# Antibody variants against a Simiduia DUF2835 domain-containing protein

Target sequence: MASVVVDLQIGPEALKTLYRGGAPVVVARALDGRRIRFPASHLRPYISAHGVAGRFCLEFDHNFRLTRFYPVDPQSHP

Starting Fv, with heavy (HC) and light (LC) chains each numbered sequentially: VH: EVQLQQSGAEVVRSGASVKLSCTASGFSITNFIMHWVKQRPEKGLEWIGWIDNGGNTNYVPKFQGKATMTADTSSNTAYLQLSSLTSEDTAVYYCNADPLYINYGFLYWGQGTLVTVSA VL: DIVMTQSQKFMSTSVGDRVSITCKASQNVYNDVAWYQQKPGQSPKLMIYSASNRYTGVPDRFTGSGSGTDFTLTISNMQSEDLADYFCQQDFKETATFGAGTKLELK

All structures and effects here are computed, so each outcome reflects a prediction rather than an experiment.

## CDR-H3 and the surrounding loops

The first variant combines HC L100Y and LC N53R. HC L100 only grazes target R37, and LC N53 has no stable contact. The variant is predicted to bind more tightly and becomes the working design. The tyrosine lightly touches target V25 and R37, while the arginine forms a salt bridge with target D32 and lies against target R34 despite their like charges. The salt bridge is a plausible source of the gain, although neither change is tested alone.

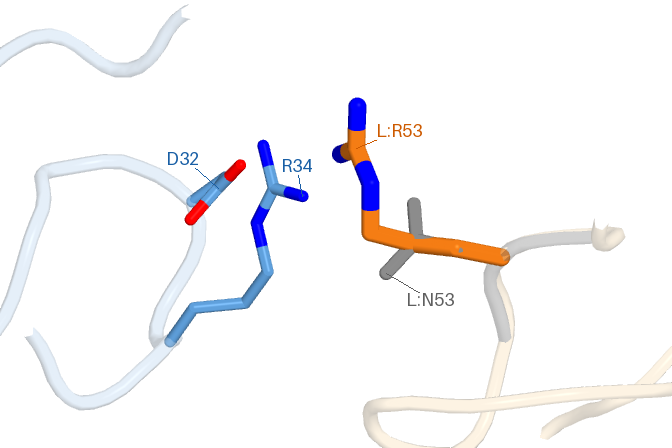
LC N53R near target D32 and R34, with the old binder overlaid on the new pose (old side chain gray, new orange, target residues blue). Throughout, dashed lines are the polar contacts of just the one model drawn; the discussion ignores those that don't recur across predictions.

HC Y100L gives up the light contacts of that tyrosine, and HC Y104L replaces a ring resting on target F64. The pair is predicted to be neutral and is not kept. HC L104 still meets F64, and HC L100 brushes target R37, suggesting that neither position requires an aromatic side chain.

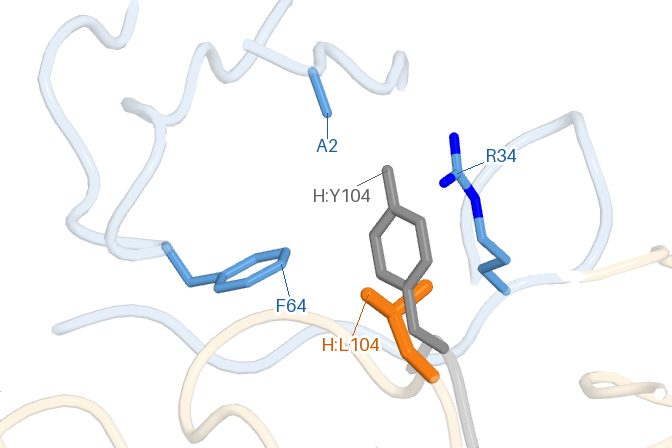
HC Y104L with target A2, R34 and F64.

In CDR-H1, HC F27S and S28Q alter a residue that skims target N63 and one with no lasting contact. Predicted binding is about the same. The new residues engage the target no more than the old ones, as befits peripheral positions.

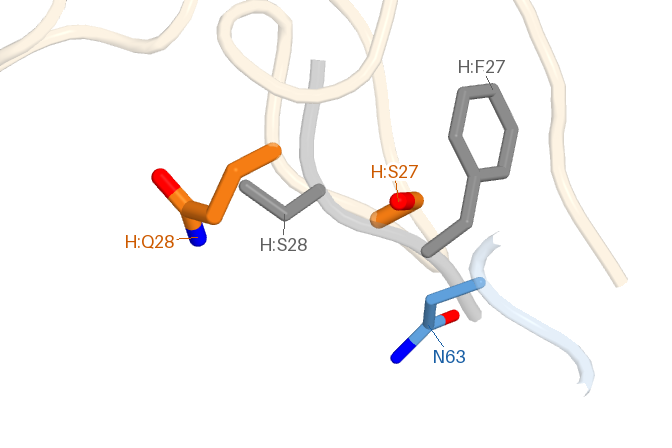
HC F27S and S28Q with target N63.

The next variant pairs HC Y101F with HC Y108R. Y101 makes a main-chain hydrogen bond with target R37 and packs against target F38, P39 and F60, whereas Y108 just reaches target F64. This variant is predicted to bind worse. It yields no reliable pose, so contacts cannot show whether the lost hydroxyl or the added charge is responsible.

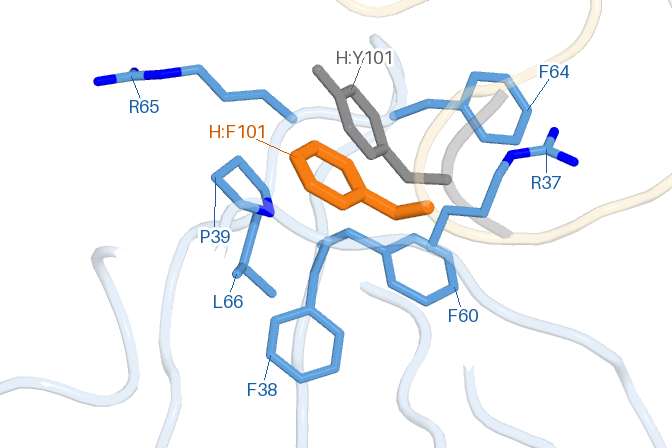
HC Y101F with target residues including R37, F38, P39 and F60.

## The CDR-H1 and CDR-L1 flanks

HC N31R changes a residue lying against target R65, and LC Y30Q one with no persistent contact. Together they are expected to enhance affinity, and both enter the working design. HC R31 hydrogen-bonds to the backbone of target N63 and packs against N63 and the like-charged R65. LC Q30 hydrogen-bonds to target R29, and LC N31 gains a bond to the target G33 backbone. These polar contacts on both flanks may account for the improvement.

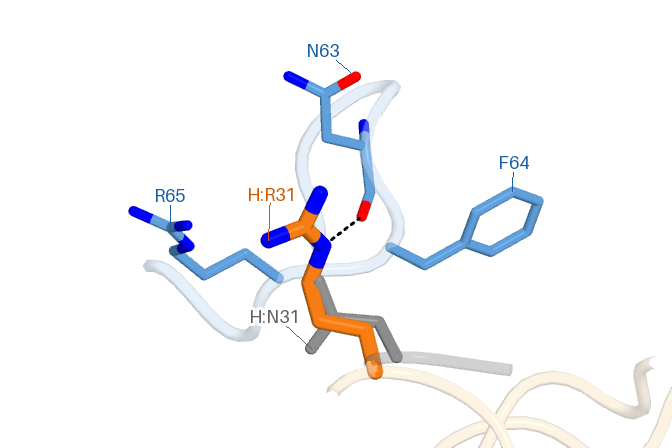
HC N31R with target N63, F64 and R65.

HC F32R replaces a phenylalanine packed against target F64. Predicted binding is weaker. The arginine only grazes target N63 and F64, and HC R31 loses its bond to N63. A flexible, charged side chain probably covers the exposed target ring less well than another ring does.

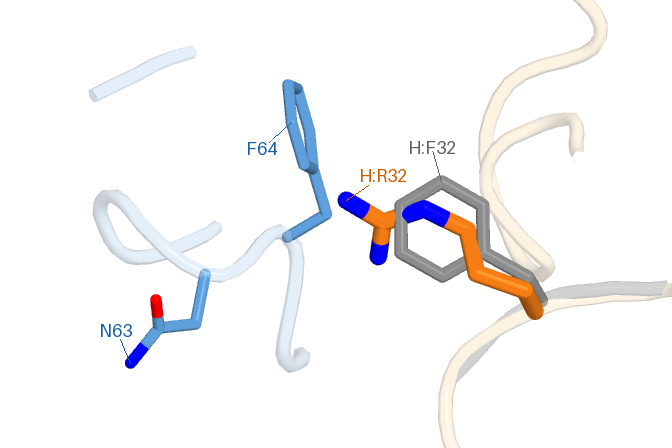
HC F32R with target N63 and F64.

HC I102Y is tested with LC N31V. The isoleucine contacts target F60, and the asparagine hydrogen-bonds to target R29 and the G33 backbone. The combination is predicted to be deleterious. The tyrosine reaches target A2, V4, R34, F60 and F64 and hydrogen-bonds to R34, but the valine merely rests on G33, and HC R31 loses its bond to target N63. The lost hydrogen bonds may outweigh the broader packing, or the ring may fit poorly.

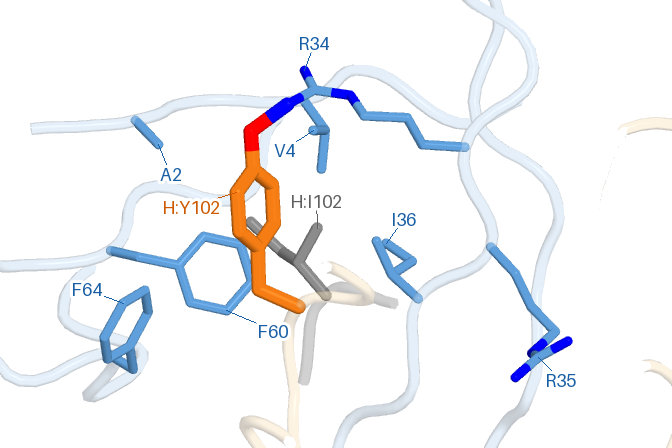
HC I102Y with target residues including A2, V4, R34, F60 and F64.

HC R31Y removes the arginine that bonds to the target N63 backbone and sits beside target R65. No real change in affinity is predicted, and the arginine stays. The tyrosine packs against both residues and hydrogen-bonds to R65, apparently trading one polar contact for a comparable one.

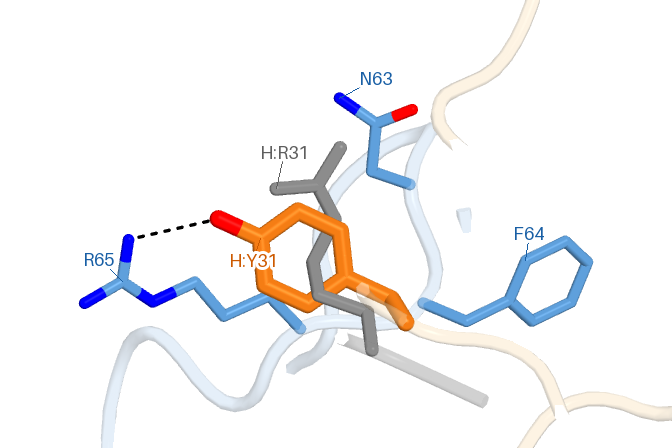
HC R31Y with target N63, F64 and R65.

## The light chain and the target's arginines

LC N31D puts a carboxylate in place of the amide that bonds to target R29 and the G33 backbone. The variant is predicted to bind far more weakly, and no dependable pose emerges. Although an acid might seem suited to R29, aspartate cannot donate a side-chain hydrogen bond to a backbone carbonyl, and it adds negative charge beside LC D32. Either could contribute.

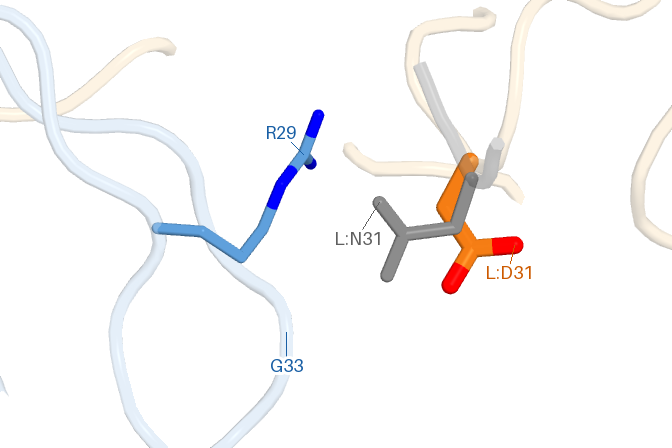
LC N31D with target R29 and G33.

LC D91Q neutralizes a CDR-L3 residue that holds target R35 through a salt bridge and a backbone hydrogen bond. The change is expected to reduce affinity. Glutamine keeps the hydrogen bond but cannot form the salt bridge, which points to the charge as the useful feature here.

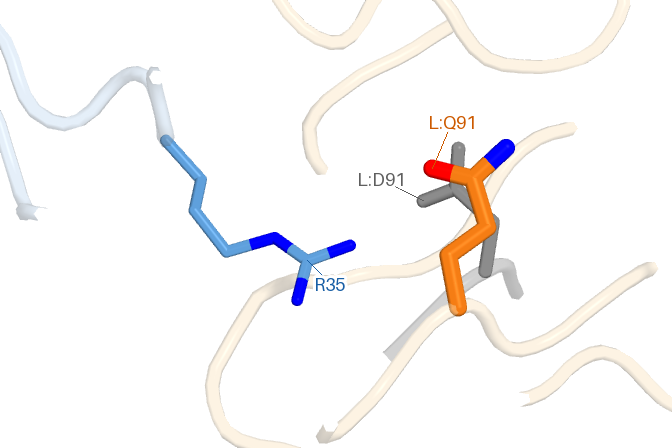
LC D91Q with target R35.

HC R31P and LC S50R replace, respectively, the arginine contacting target N63 and R65 and a serine at the fringe of target R34. The pair is predicted to bind worse. Proline packs against target F64 and R65 without bonding to N63, while LC R50 brings another positive charge against R34. LC N31 also loses both hydrogen bonds, although HC N56 gains one to the target A23 backbone. Repulsion and lost bonds are possible causes, but the two changes cannot be separated.

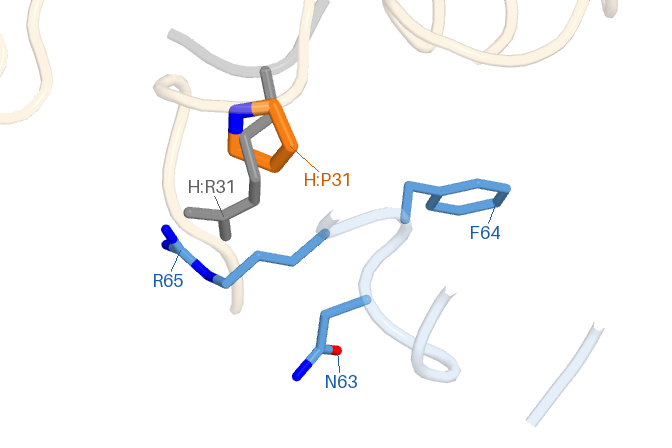
HC R31P with target N63, F64 and R65.

## The hydrophobic patch and its surroundings

HC I102E substitutes an acid for the isoleucine resting on target F60. The change is predicted to be deleterious, and the model cannot place the antibody with confidence. Despite the nearby target arginines, this site is lined by nonpolar residues, where burying a carboxylate is likely to be costly.

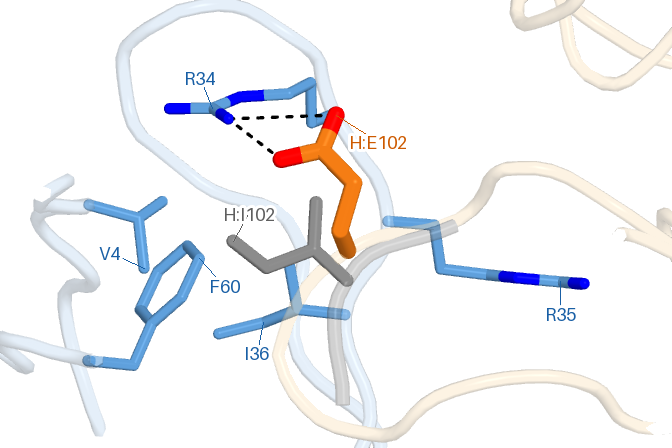
HC I102E with target V4, R34, R35, I36 and F60.

Another variant joins HC F32V, at the ring that meets target F64, with HC D98W, at an aspartate in marginal contact with target R37. Predicted binding is much weaker. With no trustworthy pose, the cause is uncertain: valine may cover F64 poorly, and tryptophan may crowd the base of CDR-H3.

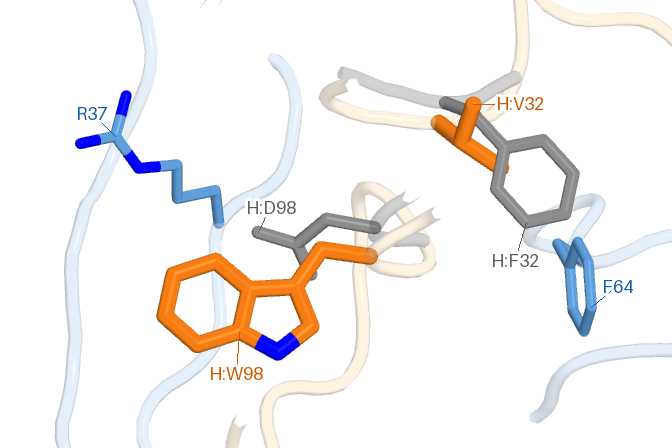
HC F32V and D98W with target R37 and F64.

HC Y101F returns, now with HC Y104F, removing the hydroxyls from rings that contact target F38, P39 and F60 (position 101) and F64 (position 104). The effect is predicted to be neutral, leaving the working design unchanged. HC F101 retains the main-chain bond to target R37 and packs among target I36, F38, L58, F60 and L66, while HC F104 stays on F64. Both hydroxyls seem dispensable. This casts suspicion on HC Y108R in the earlier pairing, though the working design has changed since then.

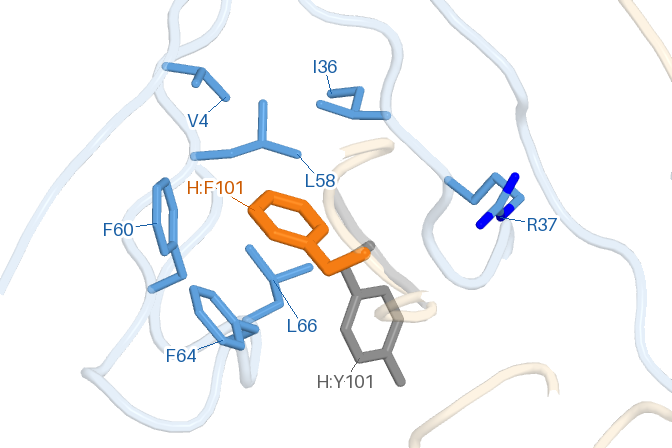
HC Y101F with target residues including I36, R37, L58, F60 and L66.

HC R31N and Y100L restore two starting residues. At this stage R31 contacts target N63 and R65, and Y100 makes a backbone hydrogen bond with target R37. The variant is predicted to bind about as well and is not adopted. Asparagine also bonds to the N63 backbone, while leucine only brushes R37. This suggests, without proving, that the earlier gains owe more to LC N53R and Y30Q.

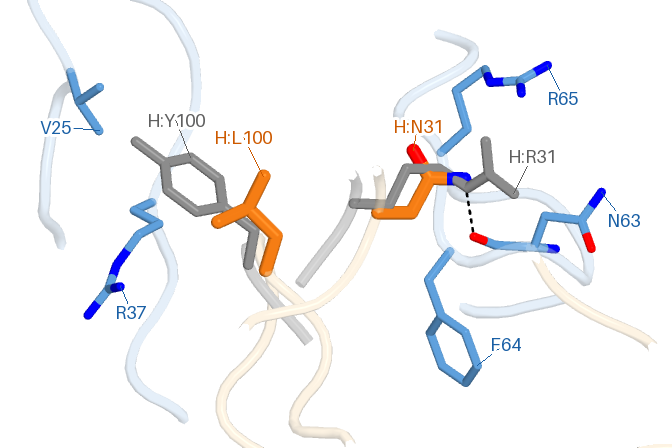
HC R31N and Y100L with target V25, R37, N63, F64 and R65.

HC Y104R exchanges the tyrosine on target F64 for a charged residue. It is predicted to bind more weakly. The arginine finds no stable partner on the target. Because leucine and phenylalanine both keep the F64 contact in neutral variants, the position appears to need a hydrophobic side chain.

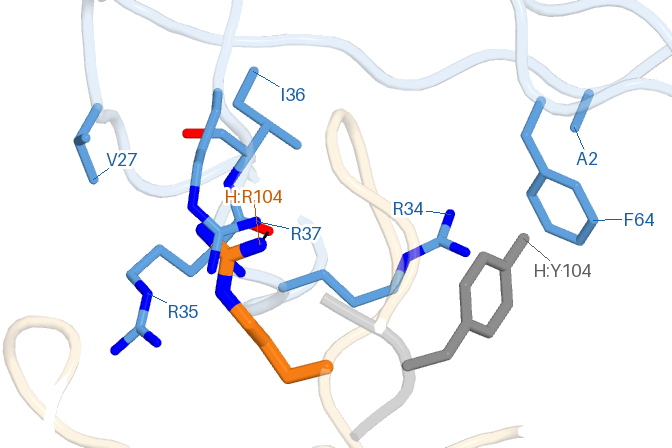
HC Y104R with target residues including R34, R35, R37 and F64.

LC Y55R changes a CDR-L2 tyrosine that has no sustained contact with the target. The variant is predicted to bind much more tightly and becomes the working design. The arginine makes no steady contact either. Elsewhere, HC Y100 gains packing against target R37 and HC I102 against target R34, while HC R31 loses its bond to target N63. An indirect effect on CDR-H3 is possible, but the contacts do not explain so large a gain.

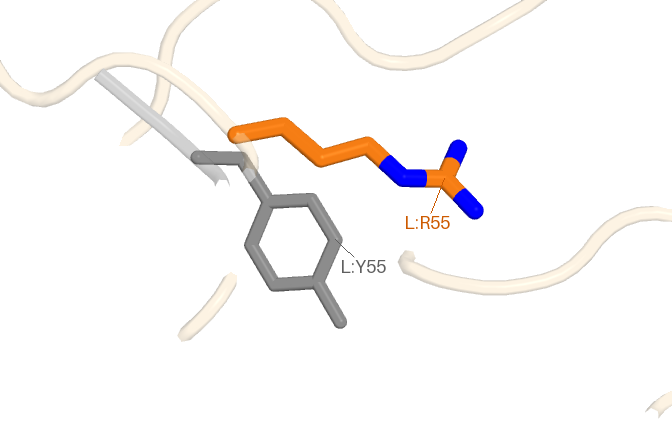
LC Y55R, with no target residue close enough to be drawn.

## What the target wants from a binder

The best design carries HC N31R and L100Y with LC Y30Q, N53R and Y55R. It is predicted to bind far better than the starting Fv, and its modelled interface is moderately confident.

Final sequence: VH: EVQLQQSGAEVVRSGASVKLSCTASGFSITRFIMHWVKQRPEKGLEWIGWIDNGGNTNYVPKFQGKATMTADTSSNTAYLQLSSLTSEDTAVYYCNADPYYINYGFLYWGQGTLVTVSA VL: DIVMTQSQKFMSTSVGDRVSITCKASQNVQNDVAWYQQKPGQSPKLMIYSASRRRTGVPDRFTGSGSGTDFTLTISNMQSEDLADYFCQQDFKETATFGAGTKLELK

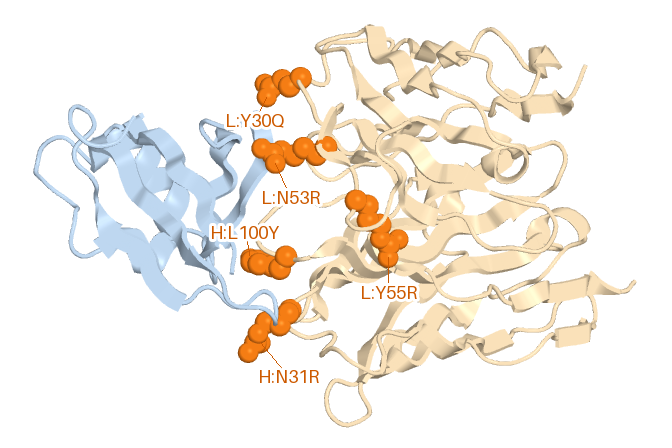
The final complex, with the target pale blue, the binder pale orange and side chains that differ from the start as orange spheres.

The predictions favor a CDR-H3 that pairs with a target strand through main-chain hydrogen bonds, HC Y101 to R37 and HC N103 to R35. They favor an aromatic residue at HC 101 against target F38, F60 and L66, and isoleucine at HC 102 against target V4 and F60. Target F64 is best covered by phenylalanine at HC 32 and a hydrophobic residue at HC 104, alongside HC P99 and L107. HC 27, 28, 31 and 100 appear more permissive.

On the light chain, the predictions favor aspartate at LC 91 for target R35, with the unvaried LC D32 bridging target R29 and R35. They also support neutral amides at LC 30 and 31, arginine at LC 53 opposite target D32, and arginine at LC 55 for reasons that remain unclear. They disfavor charged side chains at HC 32, 102 and 104, loss of the acid at LC 91, and aspartate at LC 31. Although this target face is rich in arginine, nearness to one is not enough to make an added acid favorable.